Designing a minibinder for a Methanocaldococcus CBS domain protein

The target is a signal transduction protein with CBS domains from Methanocaldococcus, or possibly one domain of it.

Target sequence: MVTDIPVVVAMSEPLFIKSSLSAYDAMKMMIDKGRRYCILLDENNGPVGIVTITDIIKHILLERVPPENVKIYEIATKKLVTISPDTSIEEALKIMKKYGVSKLPIVDNGKIVGIVTENELIDILPYIIDPLKELVNHLIDIINNELKEEQKKKEKVKVLVKTGK

Starting binder sequence: MTDREKHLDYVRKYFEREAKKALKKYQKRNGVSDKVMKKIEKKILKEIRRQFKEIAKMNPKQQSHRYAVIYLALMTIANM

The two are predicted to dock like this:
């Protein structure tokens, strides 16, 4: 029931960066936008990789190269593991474990529409109970008010028909 | 439209479709006429659009919590 919630509820806006940028420029954009990962696009706006700040840091430290001298595409994971918006949270977590990834792009009609992280999927439930009760009651009130208004109209018509001769 | 606006537009449209599915299930279970259901649907969709105006002001974590609330509320309605 709760684990049947689709990943679309936990997804966030992806940060898209041109694959031709240097690791320095990509990292600067990620920092400026407060993002720890991005999706790389080729010149045709096709997704060609995913990279995290951790990936960049590890590459720079291990290879001891200036980040302006490395193309971000060289660092990126090129084989994207993706899911659909309707994929359940449970299935997404299983996919993350199976492929050893903590982030999954979400694809709809061949386009990346969002991205989810393991932490976002785990953190949903504790914060929703009271807001859920409030919204459910509000939607029920909308429905019941329309049902009541339709019943009042039917009763008004019946009274007019009975009293008109 | 910015990338943020495109993303929110996609998610809003996703939830509008989910609302229509939930209300069709509710209609079938409760025998509500098409005329009354169209009025209910219009108001429910208006409320979803109102929710997305507030969502646009939220950070990503707050947005995710609100999306989950909307989804679960629609599933609750569908099973009434």
């Amino acid at each position: 029931m709760v684990t049947d919630i689709p990943v679309v509820v936990a997804m966030s806006e992806p940060l898209f960066i041109k694959s031709s940028l240097s690791a320095y420029d990509a990292m600067k954009m990620m920092i400026d936008k407060g993002r720890r990962y991005c999706i790389l696009l080729d010149e045709n706006n096709g997704p060609v990789g995913i990279v995290t700040i951790t990936d960049i840091i590890k590459h720079i430290l291990l290879e001891r190269v200036p980040p302006e001298n490395v193309k971000i595409y060289e660092i990126a994971t090129k084989k994207l593991v993706t899911i659909s918006p309707d994929t359940s949270i449970e299935e997404a977590l299983k996919i993350m474990k199976k492929y050893g990834v903590s982030k999954l792009p979400i694809v709809d009609n061949g386009k990346i529409v969002g991205i989810v992280t393991e932490n976002e999927l785990i953190d949903i439930l504790p914060y929703i109970i009271d807001p859920l009760k409030e919204l459910v009651n509000h939607l029920i009130d909308i429905i019941n008010n329309e049902l009541k208004e339709e019943q009042k109209k039917k009763e008004k018509v019946k009274v007019l028909v009975k009293t008109g001769k | 439209m910015t990338d943020r606006e495109k993303h929110l537009d996609y998610v809003r449209k996703y939830f509008e479709r989910e609302a229509k599915k939930a209300l069709k299930k509710y209609q079938k279970r409760n025998g509500v006429s098409d005329k009354v259901m169209k009025k209910i649907e219009k108001k429910i969709l208006k409320e979803i659009r109102r929710q997305f105006k507030e969502i646009a002001k939220m950070n990503p974590k707050q947005q995710s919590h609100r999306y989950a609330v909307i989804y679960l509320a629609l599933m609750t309605i569908a099973n009434m």

All structures and binding outcomes here are computed, and none comes from a measurement.

Problem: How does the starting binder fare with K to R at position 61, A to S at position 73 and L to Y at position 74?

Solution: It ranks about the same, so the start remains the running best. Binder R61 forms a salt bridge with target D123, Y74 rests against target L139, and S73 keeps alanine's neighbors. Losses elsewhere, including a hydrogen bond to target E13, may offset the gains.

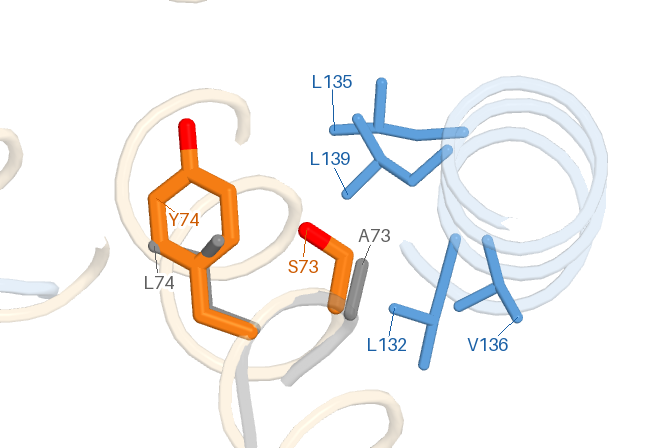
Binder A to S at position 73 and L to Y at position 74, with old side chains gray, new ones orange, and target L132, L135, V136 and L139 blue. In every panel, a dashed line is a polar contact in that particular model; the discussion ignores those that don't recur across predictions.

Problem: What follows from K to D at position 39, E to N at position 47 and A to Y at position 73?

Solution: The design scores level with the start and is set aside. Position 39 sheds a repulsion with target K153, but N47 loses target H138, L139 and I142, and Y73 loses target L135 and V136. The contacts do not explain why these losses cost so little.

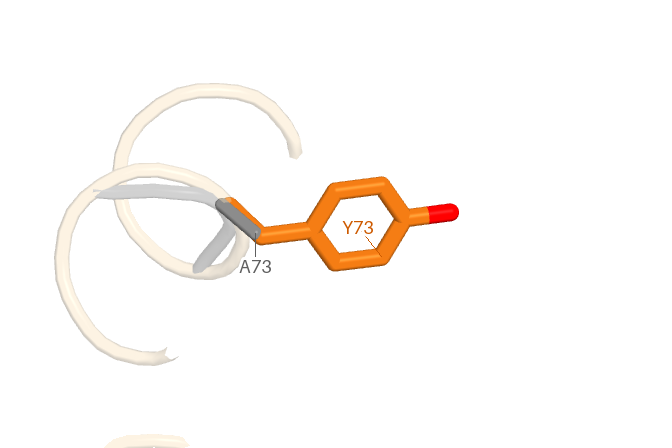
Binder A to Y at position 73, with the old binder overlaid on the new pose and no target residue near enough to draw.

Problem: Is H to F at position 7 expected to help or hurt?

Solution: It is expected to help, and this design becomes the running best. Both rings lie against target M11, S12 and E13, but phenylalanine gives up histidine's hydrogen bonds to the backbone of target E13 and V113. A nonpolar ring of similar size may suit this spot because it is easier to withdraw from water.

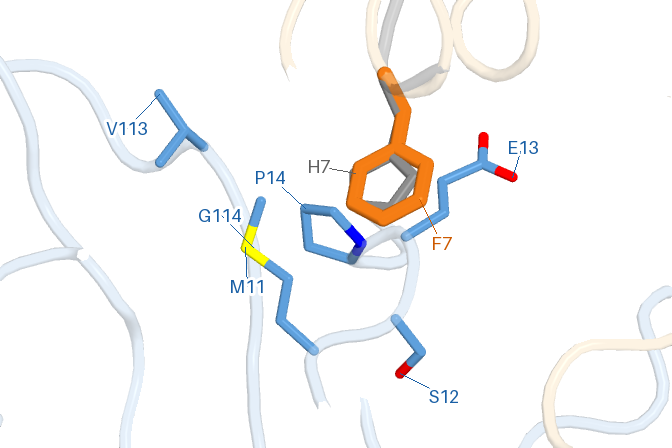
Binder H to F at position 7, beside target M11, S12, E13 and V113.

Problem: With binder F7 in place, what do Y to F at position 26, I to H at position 40 and Y to L at position 71 do?

Solution: The design ranks lower and is dropped. All three positions keep their partners, while F26 adds target L147 and L71 adds target I5. However, binder V32, V36 and A68 part from target L147, E150 and V9, respectively. No single substitution can be blamed.

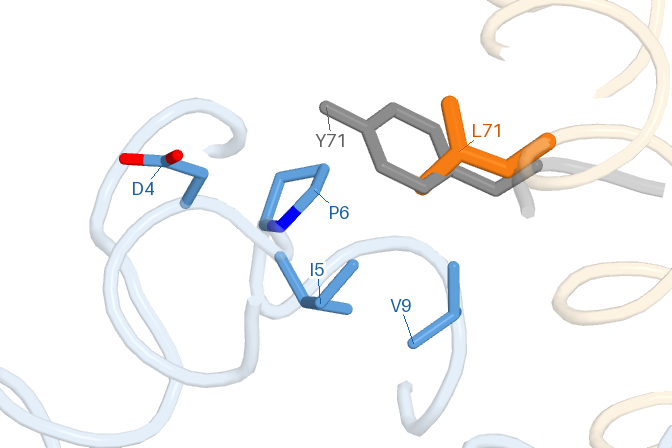
Binder Y to L at position 71, near target I5, P6 and V9.

Problem: What about Y to W at position 10, I to K at position 40 and Y to N at position 71?

Solution: Together they are computed to be neutral, and the running best stands. Binder W10 keeps the hydrogen bond to target D108, and its larger ring also reaches target V8 and P85. Binder K40 and N71 retain the old contacts, though their greater polarity could cancel any benefit.

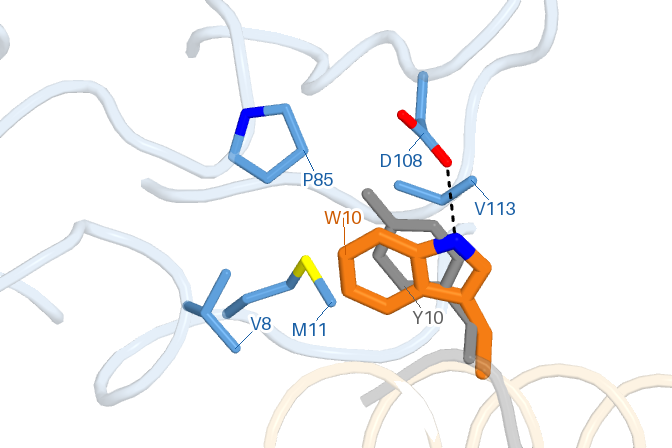
Binder Y to W at position 10, among target V8, M11, P85, D108 and V113.

Problem: Where does a design rank with Y to A at position 14, V to I at position 36 and I to Q at position 44?

Solution: It scores below the running best and is discarded. Binder A14 loses tyrosine's hydrogen bond to target D86 and most of its contact with target V8 and P85. Binder Q44 gains a hydrogen bond to the backbone of target L139, but puts a polar group on a hydrophobic surface. Either change could be costly, while I36 still meets target E150.

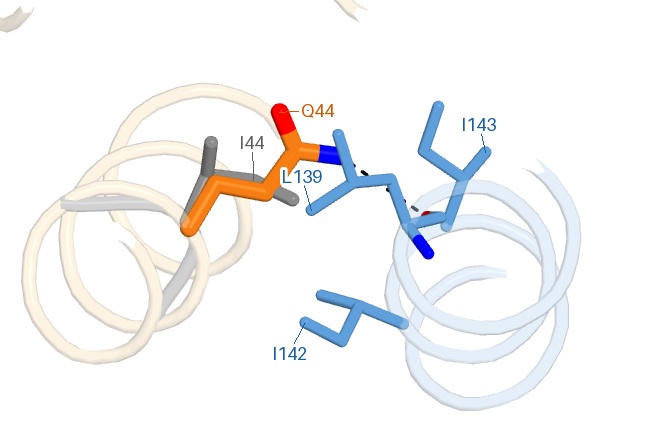
Binder I to Q at position 44, beside target L139, I142 and I143.

Problem: Does H to I at position 65 alter the prediction?

Solution: The rank is essentially unchanged, and the substitution is not kept. Histidine touches target Y127 and I128, whereas isoleucine touches target I124 and Y127, which looks like an even trade of hydrophobic neighbors.

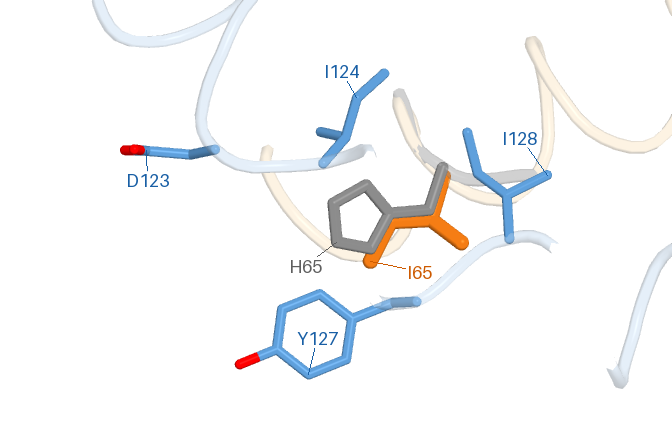
Binder H to I at position 65, near target I124, Y127 and I128.

Problem: What happens with E to K at position 47, R to G at position 66 and M to K at position 80?

Solution: The design is predicted to bind more weakly and is dropped. Binder K47 reaches target L135 and I142 but lacks glutamate's hydrogen bond to target H138. Charged K80 only grazes target I140, where methionine sat snugly. Glycine loses a faint contact with target P131 and may loosen the binder's third helix. Any of these could contribute.

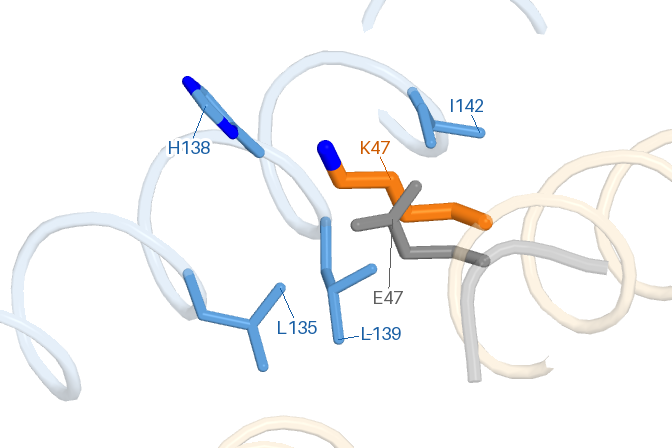
Binder E to K at position 47, with target L135, H138, L139 and I142.

Problem: How does N to H at position 30 compare?

Solution: It scores about the same, leaving the running best in place. Neither side chain makes lasting contact with the target, which probably explains the indifference.

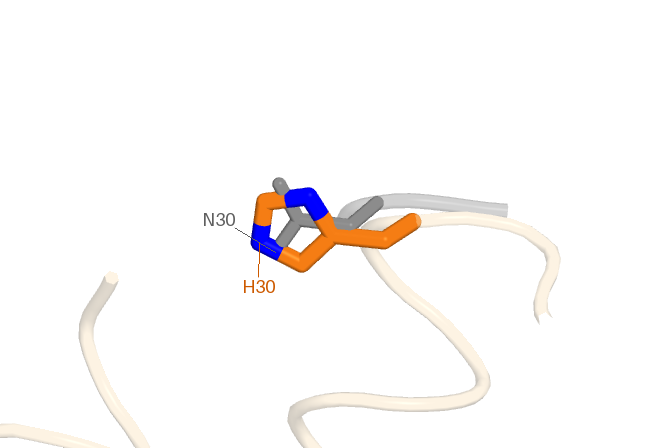
Binder N to H at position 30, with no target residue close enough to show.

Problem: What is the effect of K to Q at position 39, H to I at position 65 and T to I at position 76?

Solution: The design ranks higher and becomes the running best. Neutral Q39 removes a positive charge near target K153, and I76 extends threonine's contact with target V136 to target L132. Binder I65 again trades target I128 for I124. Since that substitution is neutral alone, the gain probably involves charge relief, better hydrophobic coverage at position 76, or the combination.

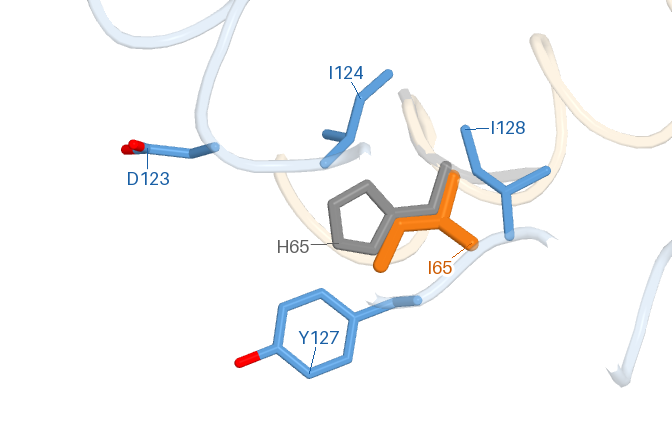
Binder H to I at position 65, alongside target D123, I124, Y127 and I128.

Problem: From there, what comes of D to E at position 9, V to I at position 11 and F to L at position 15?

Solution: The design is predicted to bind far more tightly, and all three substitutions are carried forward. Binder I11 settles against target M11 and L15 against target V9, where the old side chains only brushed the surface. Binder E9, like the aspartate before it, has no steady partner. Elsewhere, binder A68 gains a hydrogen bond with target V9, backbone to backbone. A closer hydrophobic fit is a plausible cause, though no substitution is tested alone.

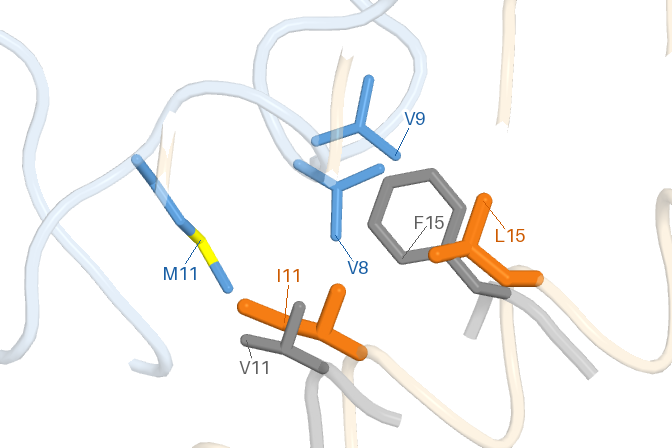
Binder V to I at position 11 and F to L at position 15, with target V8, V9 and M11.

Problem: How does this binder respond to I to M at position 11, S to D at position 64 and M to K at position 80?

Solution: It scores far below the running best, so none is kept. The binder's new methionine meets target V8 instead of target M11. Binder D64 loses serine's hydrogen bond to the backbone of target A10 and brings a charge near target V9 and I124. Binder K80 again hardly reaches target I140. Disrupted packing and poorly placed charges may share the blame.

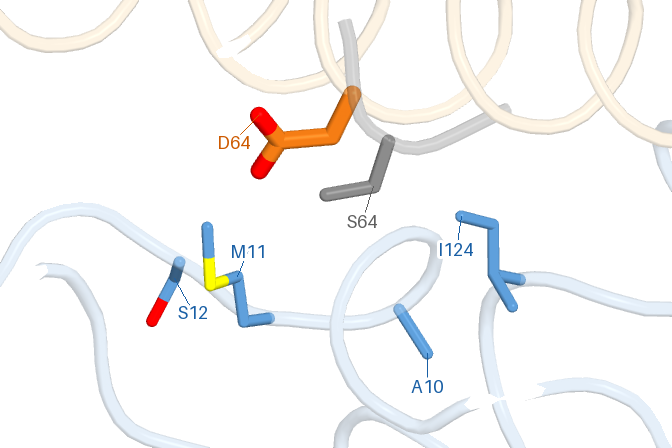
Binder S to D at position 64, near target A10, M11, S12 and I124.

Problem: What do D to S at position 3, E to D at position 47 and K to I at position 61 bring?

Solution: The computed effect is negligible, and the running best stays. Binder S3 gains a hydrogen bond to target E13, and the shorter D47 preserves the one to target H138. Binder I61 largely gives up lysine's contact with target D123 and Y127, perhaps balancing the gain.

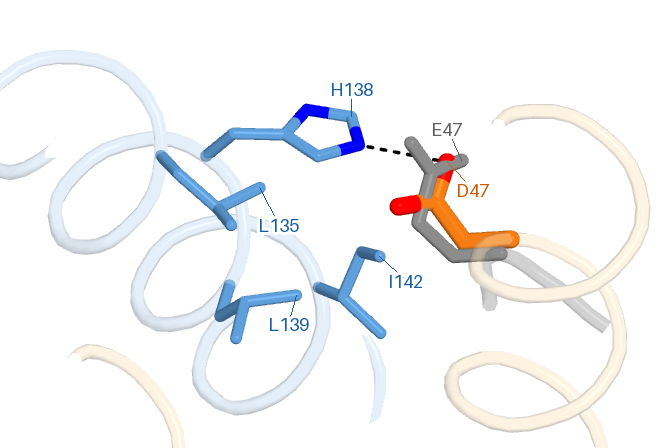
Binder E to D at position 47, beside target H138 and I142.

Problem: Does M to I at position 80 matter?

Solution: The design ties with the running best and is not adopted. Both side chains lean on target I140, suggesting that either hydrophobic shape serves here.

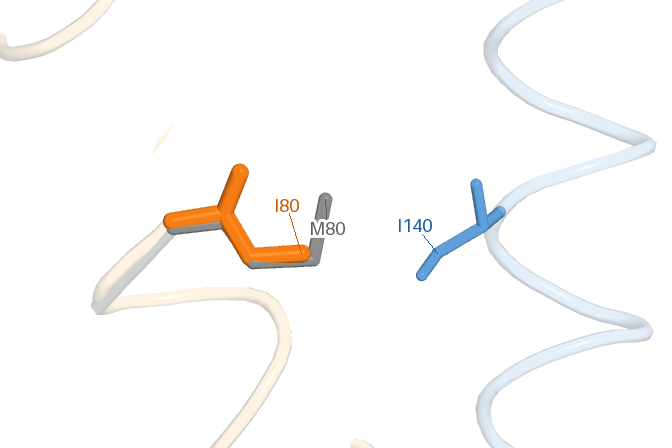
Binder M to I at position 80, next to target I140.

Problem: How do R to E at position 66, A to L at position 68 and I to V at position 70 fare?

Solution: They leave the rank about where it was and are set aside. Binder L68 reaches target I128 but loses the backbone hydrogen bond with target V9, possibly an even exchange. Binder V70 still meets target L135, and position 66 remains peripheral.

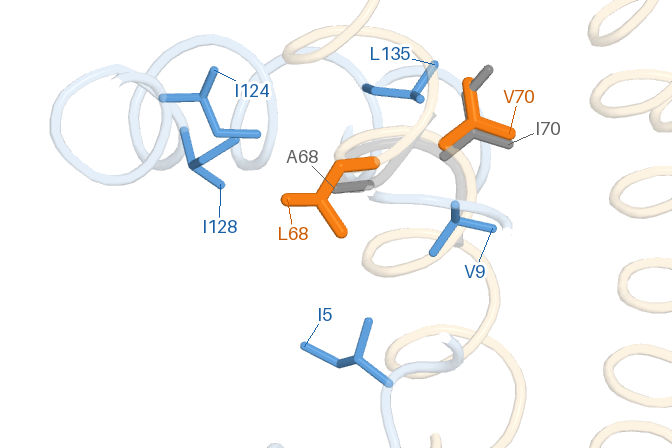
Binder A to L at position 68 and I to V at position 70, with target V9, I128 and L135.

Problem: Is V to I at position 69 favorable, unfavorable or neutral?

Solution: It is computed to be unfavorable, so valine stays. Both residues nestle among target I128, P131, L132 and L135, so the contacts alone give no explanation. The pocket may simply lack room for another carbon.

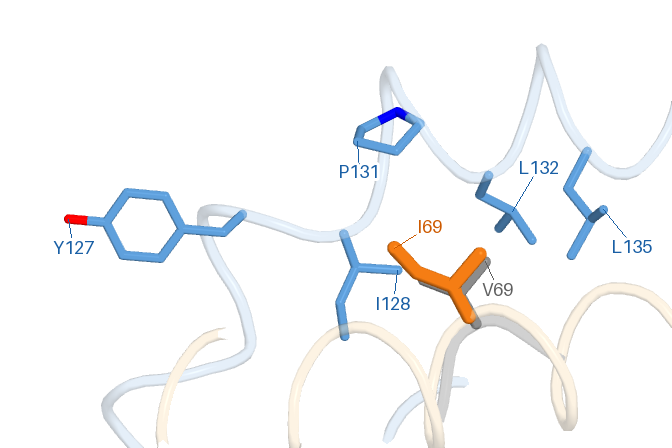
Binder V to I at position 69, among target I128, P131, L132 and L135.

Problem: What does F to W at position 7 do?

Solution: It is expected to hurt, and phenylalanine is retained. Tryptophan still covers target M11, S12 and E13 and adds a hydrogen bond to the backbone of target V113. Yet binder S64 loses its packing against target A10, and A68 its backbone bond with target V9. The bulkier ring may nudge the binder out of place. As with histidine, an extra hydrogen bond does not ensure a higher rank.

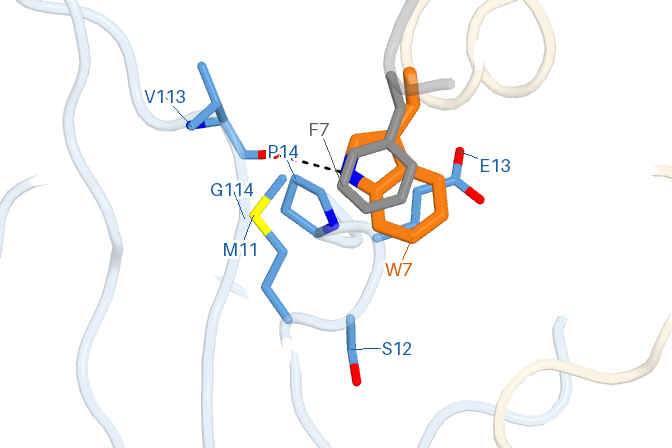
Binder F to W at position 7, beside target M11, S12, E13 and V113.

Problem: What results from Y to F at position 26, Y to L at position 67 and V to I at position 69?

Solution: This design ranks lower and is dropped. The substituted positions keep their partners, including target I143 for F26 and target V9 for L67, but binder Y14, A68 and Y71 lose contacts with target V9. Binder I69 is unfavorable alone and could account for the decline, leaving the other substitutions unresolved.

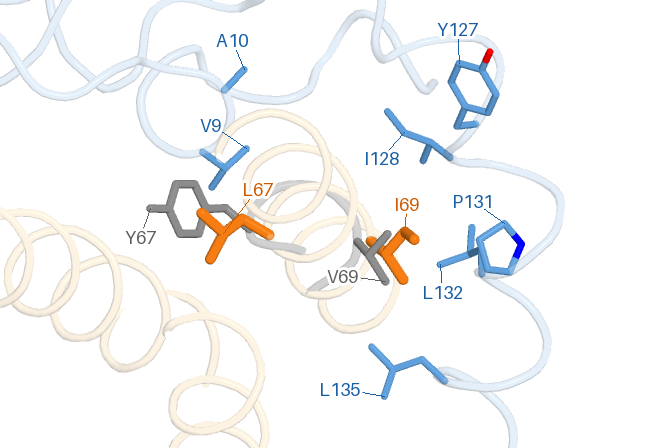
Binder V to I at position 69 and Y to L at position 67, with target V9, I128, P131, L132 and L135.

The overall best design carries F7, E9, I11, L15, Q39, I65 and I76. It ranks far higher than the start, and its interface is predicted with confidence.

Final binder sequence: MTDREKFLEYIRKYLEREAKKALKKYQKRNGVSDKVMKQIEKKILKEIRRQFKEIAKMNPKQQSIRYAVIYLALMIIANM

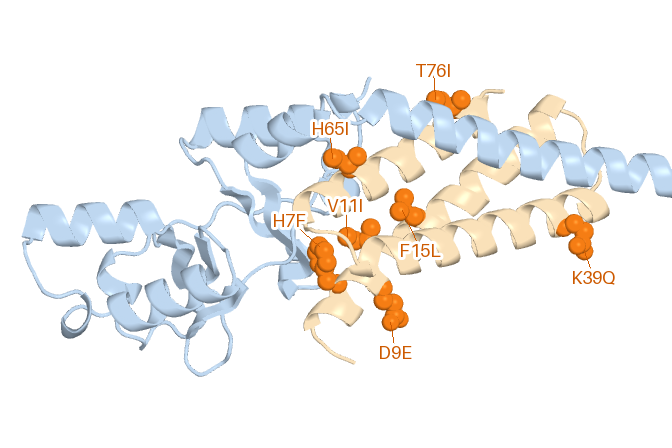
The final complex, with the target pale blue, the binder pale orange and side chains that differ from the start as orange spheres.

The predictions favor closely fitted hydrophobic side chains along target V8 to E13. On the binder's first helix, that means phenylalanine at position 7 and, as part of a jointly tested set, I11 and L15. Binder Y10 and Y14 add aromatic packing and hydrogen bonds to target D108 and D86.

Along target I124 to I143, the favored binder offers compact V69 and nonpolar residues at positions 44, 76 and 80. Its polar contacts include S64 bonding to the backbone of target A10 and an acidic residue at position 47 facing target H138, while neutral Q39 avoids repelling target K153. Much of this rests on grouped substitutions and is less certain.

The predictions argue most directly against extra bulk at binder positions 7 and 69. More tentatively, they discourage removing the ring at position 14, or placing aspartate at position 64 or lysine at position 80, where a charge faces hydrophobic parts of the target.